# Side-chain changes in a minibinder against a Diphyllobothriidae exonuclease domain

The starting design was a 78-residue, four-helix minibinder that laid its second helix across the strands of its target, an exonuclease domain-containing protein from Diphyllobothriidae. Everything said here about structure and binding comes from computed predictions, not measurements.

Target sequence: MAYALDCEMIAVYLPTSKKLKSIAARVSIVDSFGKVVIDEYCQPPYEVYSYNTEYSGITSDHLIGKMPYEELRSIVSALIEKKRIVGHDLKNDFRALGINHPGRLRFDTATDRTLRELAHLPLNKKPKLAKLLYLLTGENDH

Starting binder sequence: ARRRRSFIERLAEYFANNRDGEDFLLFLLVKAYRSSPAGRRRLRSLVRRLRRELNRRGNSPFDSFFDVFDNLFDFLDD

Modelled complex:
Amino acid sequence: MAYALDCEMIAVYLPTSKKLKSIAARVSIVDSFGKVVIDEYCQPPYEVYSYNTEYSGITSDHLIGKMPYEELRSIVSALIEKKRIVGHDLKNDFRALGINHPGRLRFDTATDRTLRELAHLPLNKKPKLAKLLYLLTGENDH
Amino acid sequence: ARRRRSFIERLAEYFANNRDGEDFLLFLLVKAYRSSPAGRRRLRSLVRRLRRELNRRGNSPFDSFFDVFDNLFDFLDD
């Protein structure tokens, strides 16, 4: 069983250091049958520095009344336990979720060697999702 | 000059010779769900062209997965 996972992230202040951290504020998970298994927002555990709305689409209103971050993380962690996860640049998603998911269980479009070779991209660079989708949509396919 | 193969043609060859294509299609499902209407139209076009190219090559092991895409796109556009 495999799932596709995508997060939208906001920036929060860590309580002691005051350093900024990217944290998941929306998680979407779809199974191989096309069913949306999770599409949930969460309340961040710390003070928000920026909702990053231009990139995340998240405003403060989206998060009002939503489950706590730790509850959503626990639900996601239990769901994806020992499952293959597909996505783009998943290191960032798992860091923002605070989940350690084994690399052998990941298909990552940012680092997959075959996809990068098909797109004629250097193996030592991760393409941004927008660039990869641009290459894959055929907008340059004339 | 020799025509350079399109990305869709190269991607179809990947799917024809490799079963990891299901993971890529699953990735496209979550992007379709999260996309704007314009983004979904572009993804639908990509998926349709890929299916067409695989059928042209006589290799269509992903028909049930492409049906999942059609169902999702129909659902989201309603």

On helix 2, the binder's Phe24, Leu26, Phe27 and Val30 covered a largely nonpolar target surface that included Ala4, Val30, Val86, Gly87 and Phe107. Salt bridges flanked this patch: binder Asp23 paired with target Arg84, and binder Lys31 and Arg34 with Asp6, with Arg34 also reaching Glu8. Helices 1 and 3 leaned on the target's helices around Leu118 and Leu136, while helix 4 met its loop at Ser32 and Phe33.

Each candidate was made from, and compared with, the best design up to that point, called the parent.

## Asp23 to Glu and Arg49 to Leu

Against the target, Asp23 to Glu with Arg49 to Leu made for a much worse predicted binder. Asp23 had lain against the target's Val86 and Phe107 while pairing with Arg84, and Arg49, on helix 3, had hydrogen-bonded to the backbone of target Thr137. The candidate could not be placed reliably. Glutamate's extra length may have misplaced the charge, and leucine cannot donate that hydrogen bond, so either change could have been responsible.

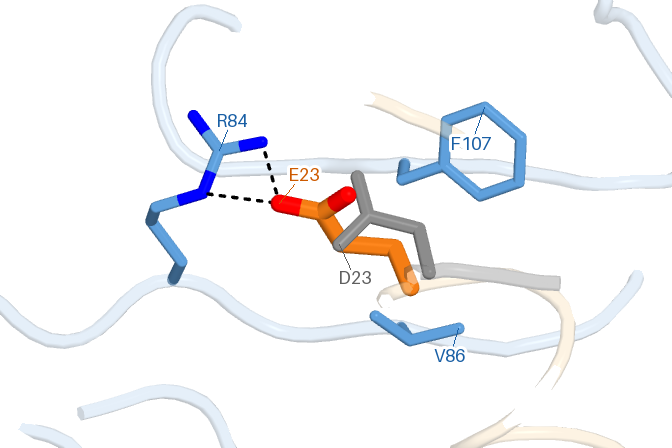
Binder Asp23 to Glu beside target Arg84, Val86 and Phe107; in the close-ups, the old side chain is gray, the new one orange and the target's residues blue. These views use one predicted model apiece and draw its polar contacts as dashes; some don't hold up in repeat predictions, and the text doesn't count them.

## Leu11 to Asp

The Leu11 to Asp candidate was set against the parent, and its predicted binding was far inferior. Leu11, on helix 1, had only grazed the target's Leu115 and Leu118, yet no dependable binding arrangement emerged without it. A carboxylate is costly to bury among leucines, and it may also have disturbed the binder's own packing.

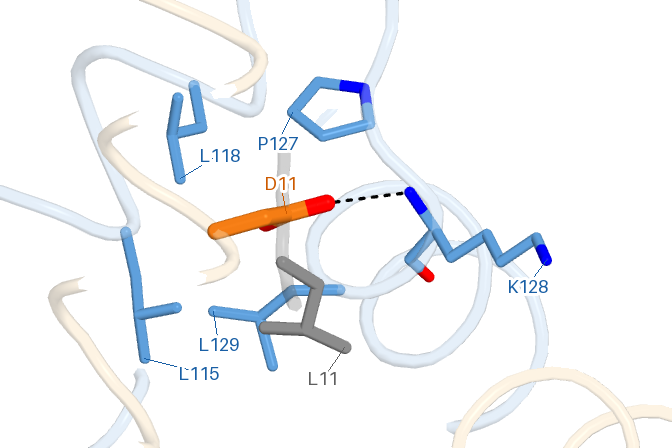
Binder Leu11 to Asp near target Leu115, Leu118 and Leu129.

## Ile8 to Val

With Ile8 to Val, predicted affinity stayed about level with the parent's. The shorter side chain gave up a faint contact between helix 1 and target Leu136. Elsewhere, binder Asp20 gained a salt bridge to target Arg84, and binder Phe7 lost Ala119. Position 8 seemed peripheral enough to spare a methyl group, and the starting design remained the parent.

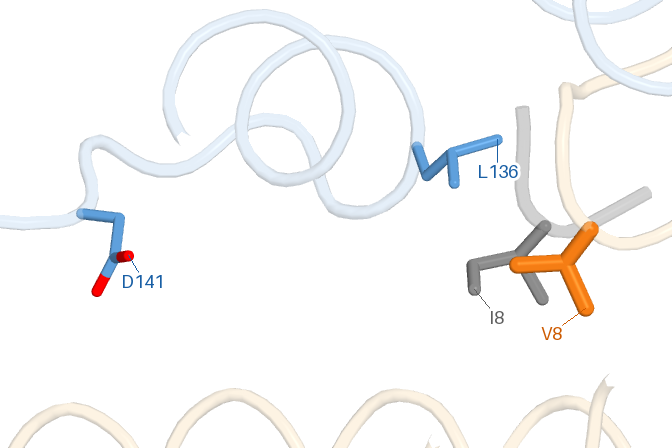
Binder Ile8 to Val near target Leu136 and Asp141.

## Tyr14 to Asp, Asp23 to Ser, Arg34 to Lys and Leu72 to Phe

Once Tyr14 to Asp, Asp23 to Ser, Arg34 to Lys and Leu72 to Phe were made, the modelled interaction was severely undermined. The complex became too uncertain to read. Gone were the ring that had covered target Thr114 and Leu118, the charge that had paired with Arg84, and the guanidinium that had linked Asp6, Glu8 and Ser28. Lysine keeps the charge but offers fewer hydrogen-bonding directions. Leu72 had been marginal to the interface, but no single culprit could be identified.

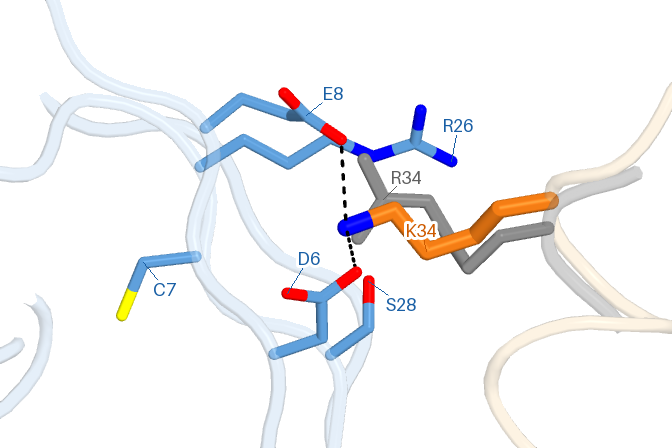
Binder Arg34 to Lys beside target Asp6, Glu8, Arg26 and Ser28.

## Leu72 to Met

The Leu72 to Met candidate was expected to bind more strongly than the parent. From helix 4, leucine had just brushed target Gly34, whereas methionine settled against it. Binder Lys31 also picked up target Leu133. Glycine leaves its backbone exposed, and a longer, flexible side chain probably reached that surface more easily. This candidate became the parent.

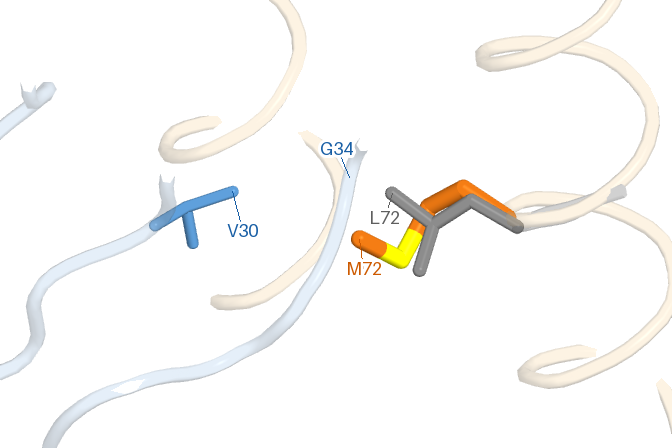
Binder Leu72 to Met near target Val30 and Gly34.

## Gly39 to Ala, Arg42 to Glu, Arg52 to Glu and Phe65 to Met

Gly39 to Ala, Arg42 to Glu, Arg52 to Glu and Phe65 to Met together roughly tied with the parent in predicted binding. Positions 39 and 52, on helix 3, stayed clear of the target. Glu42 touched target Thr137 more lightly than arginine had, as did Met65 with Ser32 compared with phenylalanine. Even charge reversals appeared tolerable on this rim, but none of the changes was kept.

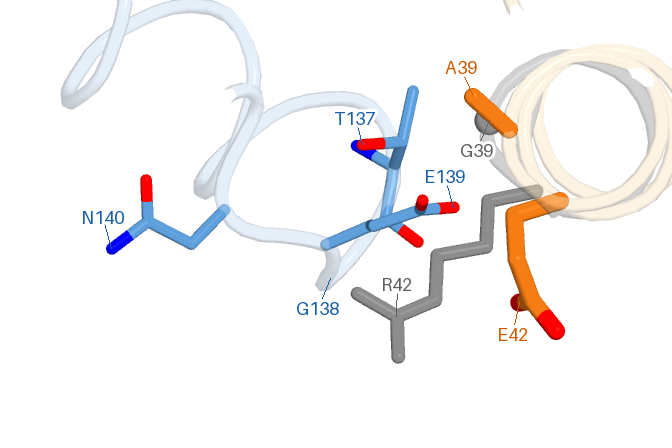
Binder Arg42 to Glu and Gly39 to Ala near target Thr137 and Glu139.

## Tyr33 to Phe

Against the target, Tyr33 to Phe left predicted binding essentially unchanged. Removing the hydroxyl from this helix 2 residue cost a hydrogen bond to target Asp39, but the ring still rested on Ser28, Val36 and Asp39. The ring therefore seemed to be the useful part, perhaps because water could satisfy the aspartate equally well. The parent kept its tyrosine.

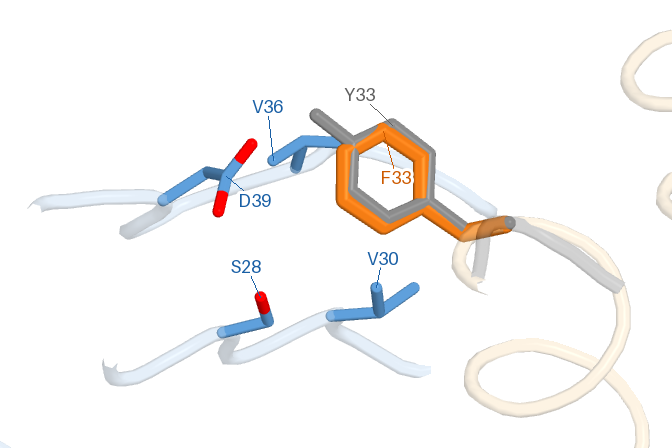
Binder Tyr33 to Phe beside target Ser28, Val36 and Asp39.

## Phe7 to Tyr, Tyr33 to Asp, Phe65 to Tyr and Met72 to Lys

Set against the parent, the candidate carrying Phe7 to Tyr, Tyr33 to Asp, Phe65 to Tyr and Met72 to Lys was far inferior in computed binding. It had no trustworthy placement. Every change added polarity at a packing contact: position 7 at target Leu118 and Leu136, position 65 at Ser32, and position 72 at Gly34. Asp33 also traded a ring for a negative charge beside target Asp39, a plausible source of repulsion, although it was not tested alone.

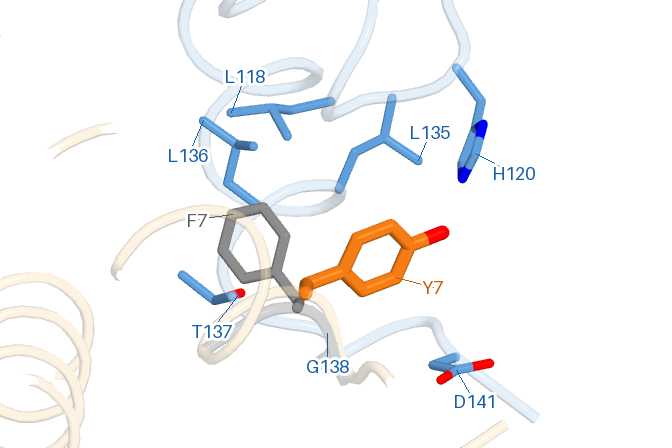
Binder Phe7 to Tyr near target Leu118, Leu135 and Leu136.

## Ser36 to Gln, Gly39 to Ala, Phe65 to Met and Met72 to Phe

With Ser36 to Gln, Gly39 to Ala, Phe65 to Met and Met72 to Phe, the parent's predicted affinity was approximately retained. Loop position 36 and nearby position 39 remained off the interface, and Met65 again skimmed target Ser32. Phe72 kept target Gly34 and added Val36, suggesting that the site had room for a ring. The broader contact brought no net benefit in this combination, so the parent stood.

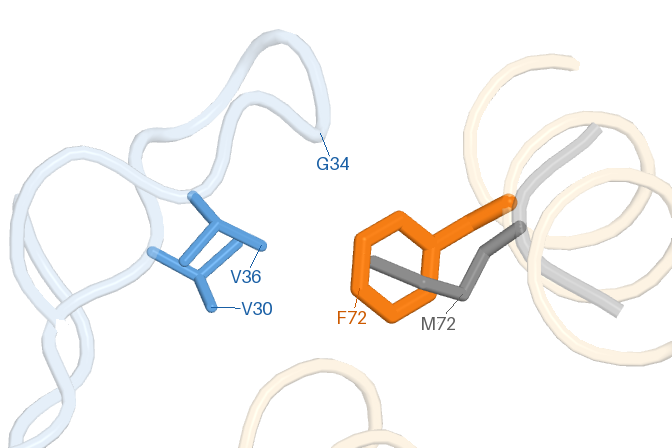
Binder Met72 to Phe near target Val30, Gly34 and Val36.

## Phe27 to Ile

Once Phe27 to Ile was made, the predicted interaction was greatly weakened. In the middle of helix 2, the ring had lain over the target's Gly87, His88 and Thr109; with isoleucine, the binder found no convincing seat. Hydrophobicity alone was evidently insufficient. A shorter, beta-branched side chain probably could not cover the same surface as a flat ring.

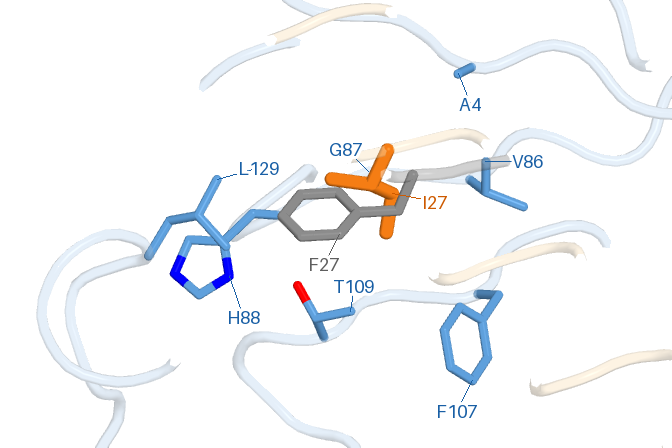
Binder Phe27 to Ile near target Gly87, His88 and Thr109.

## Phe7 to Val, Leu29 to Arg, Arg40 to Gly and Leu43 to Gln

The candidate with Phe7 to Val, Leu29 to Arg, Arg40 to Gly and Leu43 to Gln was expected to bind much more weakly than the parent. Its position on the target was unresolved. Valine offered less bulk toward target Leu118 and Leu136, and Arg29 introduced charge where leucine had skirted target Val30, Asp31 and Gly34. Positions 40 and 43 had made no lasting target contact, but glycine and glutamine might have destabilized helix 3 or its packing. These effects could not be separated.

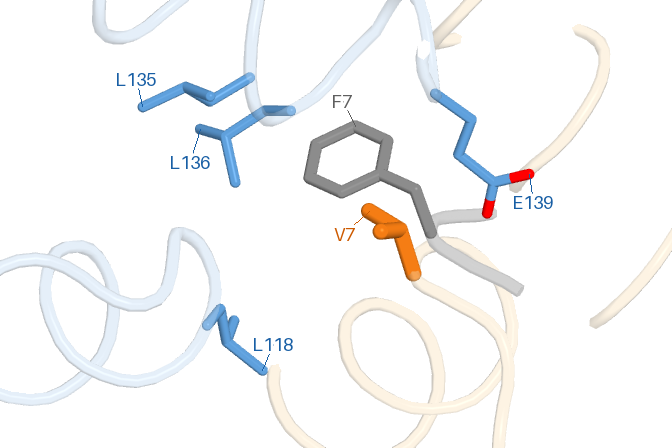
Binder Phe7 to Val near target Leu118, Leu135 and Leu136.

## Arg10 to Lys

Between Arg10 to Lys and the parent, predicted binding was close to a tie. Arginine had hydrogen-bonded from helix 1 to target His120 and the backbone of Leu118. Lysine lost those bonds but still lay against Leu118, while binder Asp20 gained a salt bridge to target Arg84. The lost bonds were apparently dispensable or compensated for. Arg10 stayed.

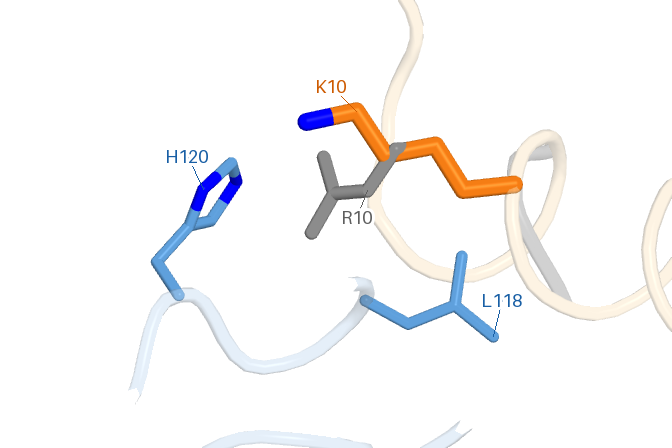
Binder Arg10 to Lys beside target Leu118 and His120.

## Phe27 to Tyr and Val30 to Ile

Against the target, Phe27 to Tyr with Val30 to Ile made for a better predicted binder. Tyr27 preserved the ring's contacts with target Gly87, His88 and Thr109. Ile30 kept target Ala4 and Val30 and extended to Leu5, Asp6 and Ser28, while binder Tyr33 and Arg34 stopped leaning on Ser28. Fuller coverage of the strands was a reasonable explanation, though neither change was tried separately. Both passed into the new parent.

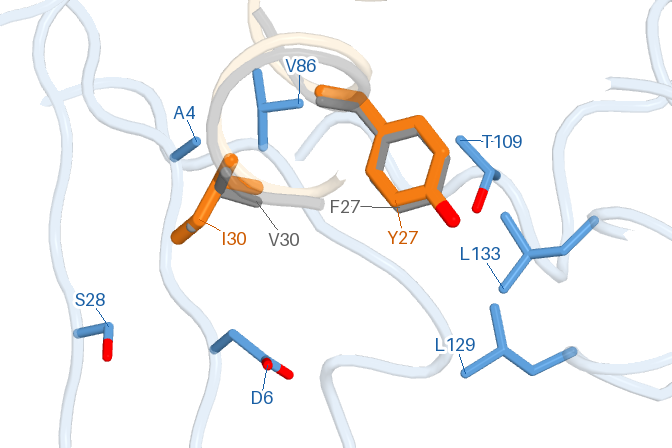
Binder Phe27 to Tyr and Val30 to Ile with target Ala4, Asp6, Ser28 and Thr109.

## Phe7 to Leu and Arg42 to Ile

The candidate with Phe7 to Leu and Arg42 to Ile was practically indistinguishable from the parent in computed binding. Leu7 let go of target Leu118, Leu135 and Leu136, and Ile42 lost arginine's light touch on Thr137 and Glu139. Binder Arg10 gained target Leu121, while Phe24 lost Thr109. The contacts did not explain why so much loss cost so little, but the ring at position 7 appeared nonessential in this parent. Neither change was adopted.

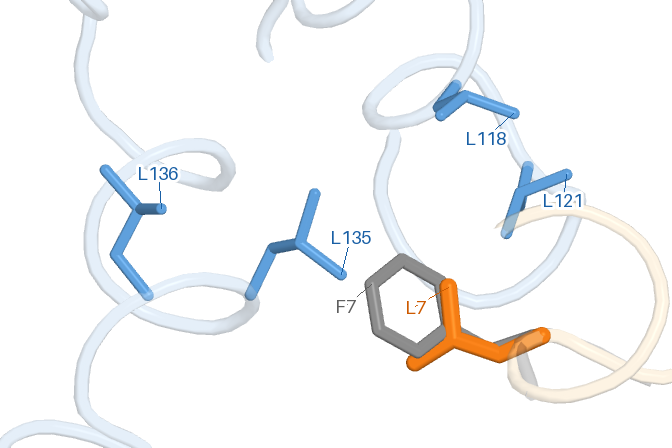
Binder Phe7 to Leu near target Leu118, Leu121 and Leu136.

## Phe15 to Val, Tyr33 to Phe, Ser64 to Arg and Phe65 to Met

With Phe15 to Val, Tyr33 to Phe, Ser64 to Arg and Phe65 to Met, predicted affinity improved over the parent. Arg64 reached from helix 4 to hydrogen-bond with the backbone of target Ser32 and lie against target Phe33, where serine had made no persistent contact. Binder Phe33 kept target Val36 and Asp39 without the hydrogen bond, Met65 only grazed Ser32, and position 15 stayed off the interface.

The binder also shifted, its Phe7 leaving target Leu136 for Leu129, Ala130 and Leu133. Arg64 was a plausible contributor, but the gain belonged to the combination, and all four changes were carried forward.

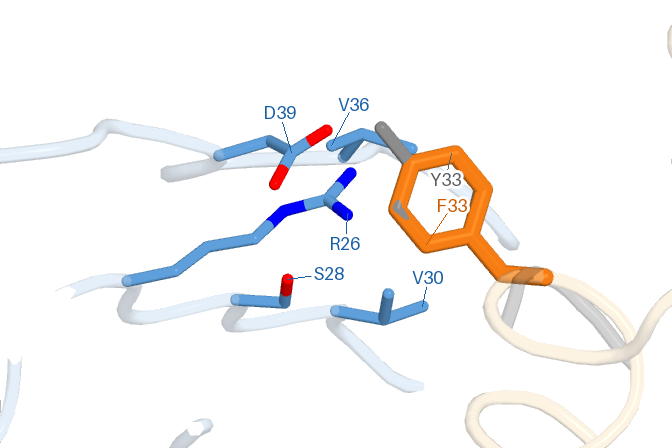
Binder Tyr33 to Phe near target Ser28, Val36 and Asp39.

## Arg19 to Trp, Asp20 to Leu, Asp23 to Asn and Arg34 to Tyr

Once Arg19 to Trp, Asp20 to Leu, Asp23 to Asn and Arg34 to Tyr were made, the modelled interaction was badly compromised. No credible complex emerged. Neutralizing positions 19 and 20 could have relieved repulsion from target Arg84 and Asp112, respectively. However, Asn23 could not preserve the salt bridge to Arg84, nor Tyr34 the one to Glu8. Losing charge pairs at both ends of helix 2 may have outweighed any relief.

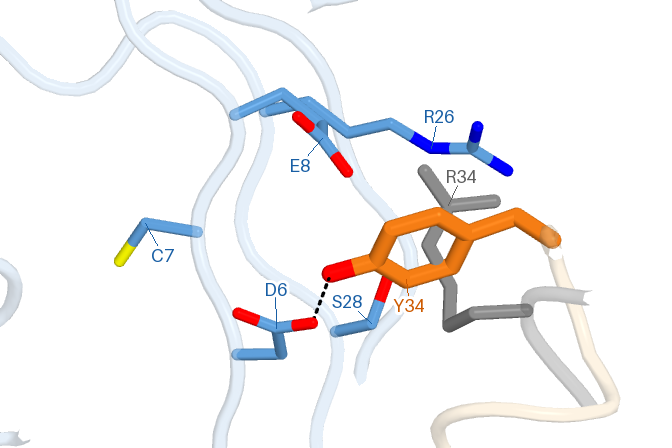
Binder Arg34 to Tyr beside target Glu8, Arg26 and Ser28.

## Leu26 to Arg and Arg64 to His

The candidate with Leu26 to Arg and Arg64 to His was expected to bind far more weakly than the parent. Leu26 had nestled among the target's Ala2, Tyr3, Ala4, Asp31, Ser32 and Val86. Arg26 kept only Ala2 and a hydrogen bond to Ser32, as might happen if a charged group were excluded from a mostly nonpolar site. The shorter His64 lost hold of target Ser32 and Phe33, and binder Leu46 and Arg49 came away from target Leu129. Both changes may have contributed, and neither was kept.

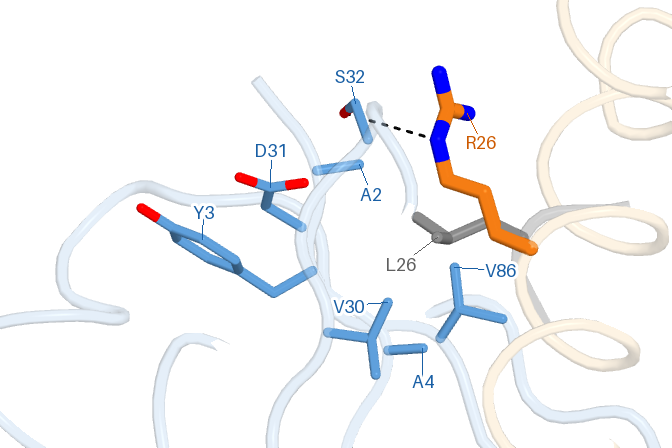
Binder Leu26 to Arg near target Ala2, Ala4, Ser32 and Val86.

## The resulting design

The best design overall carried Phe15 to Val, Phe27 to Tyr, Val30 to Ile, Tyr33 to Phe, Ser64 to Arg, Phe65 to Met and Leu72 to Met. It was predicted to bind far better than the starting design, with a confidently modelled interface.

Final binder sequence: ARRRRSFIERLAEYVANNRDGEDFLLYLLIKAFRSSPAGRRRLRSLVRRLRRELNRRGNSPFDRMFDVFDNMFDFLDD

In this complex, binder Tyr27 hydrogen-bonded to the backbone of target Leu136, and binder Tyr14 to target Asp112. Met72 was no longer among the main contacts.

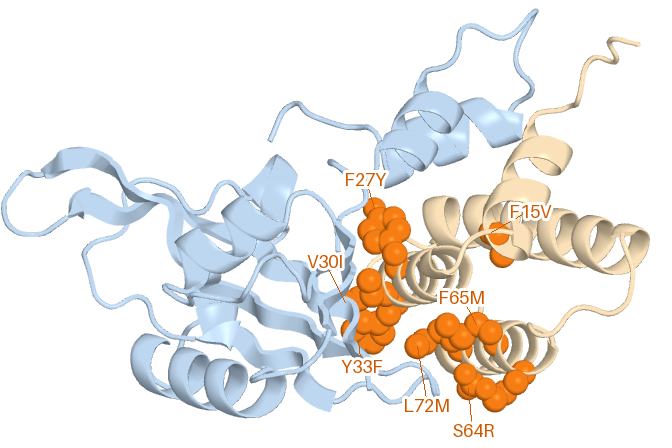
The whole final complex, with the target pale blue, the binder pale orange and the side chains that differ from the start as orange spheres.

## What this target wants

The predictions favored an interface carried by the nonpolar face of binder helix 2: leucine at 26, an aromatic ring at 27, isoleucine at 30 alongside Tyr27, and either ring tested at 33. Phe24 also contacted the target but was never varied. At the ends of this face, the favored designs kept Asp23 opposite target Arg84 and Arg34 opposite target Glu8, although those positions were only changed in combinations.

Around that center, the models favored nonpolar residues at binder positions 7 and 11 toward the target's helical leucines. Near the target's Ser32 to Gly34 loop, they favored methionine over leucine at 72 and, as part of a group of changes, arginine at 64. Binder positions 8, 10, 36, 39, 42 and 52 tolerated the replacements tried.

The clearest things to avoid were aspartate at 11 and isoleucine in place of the ring at 27. Combinations that put charge at 26, 29 or 33, or altered Asp23 or Arg34, were also strongly disfavored in the predictions.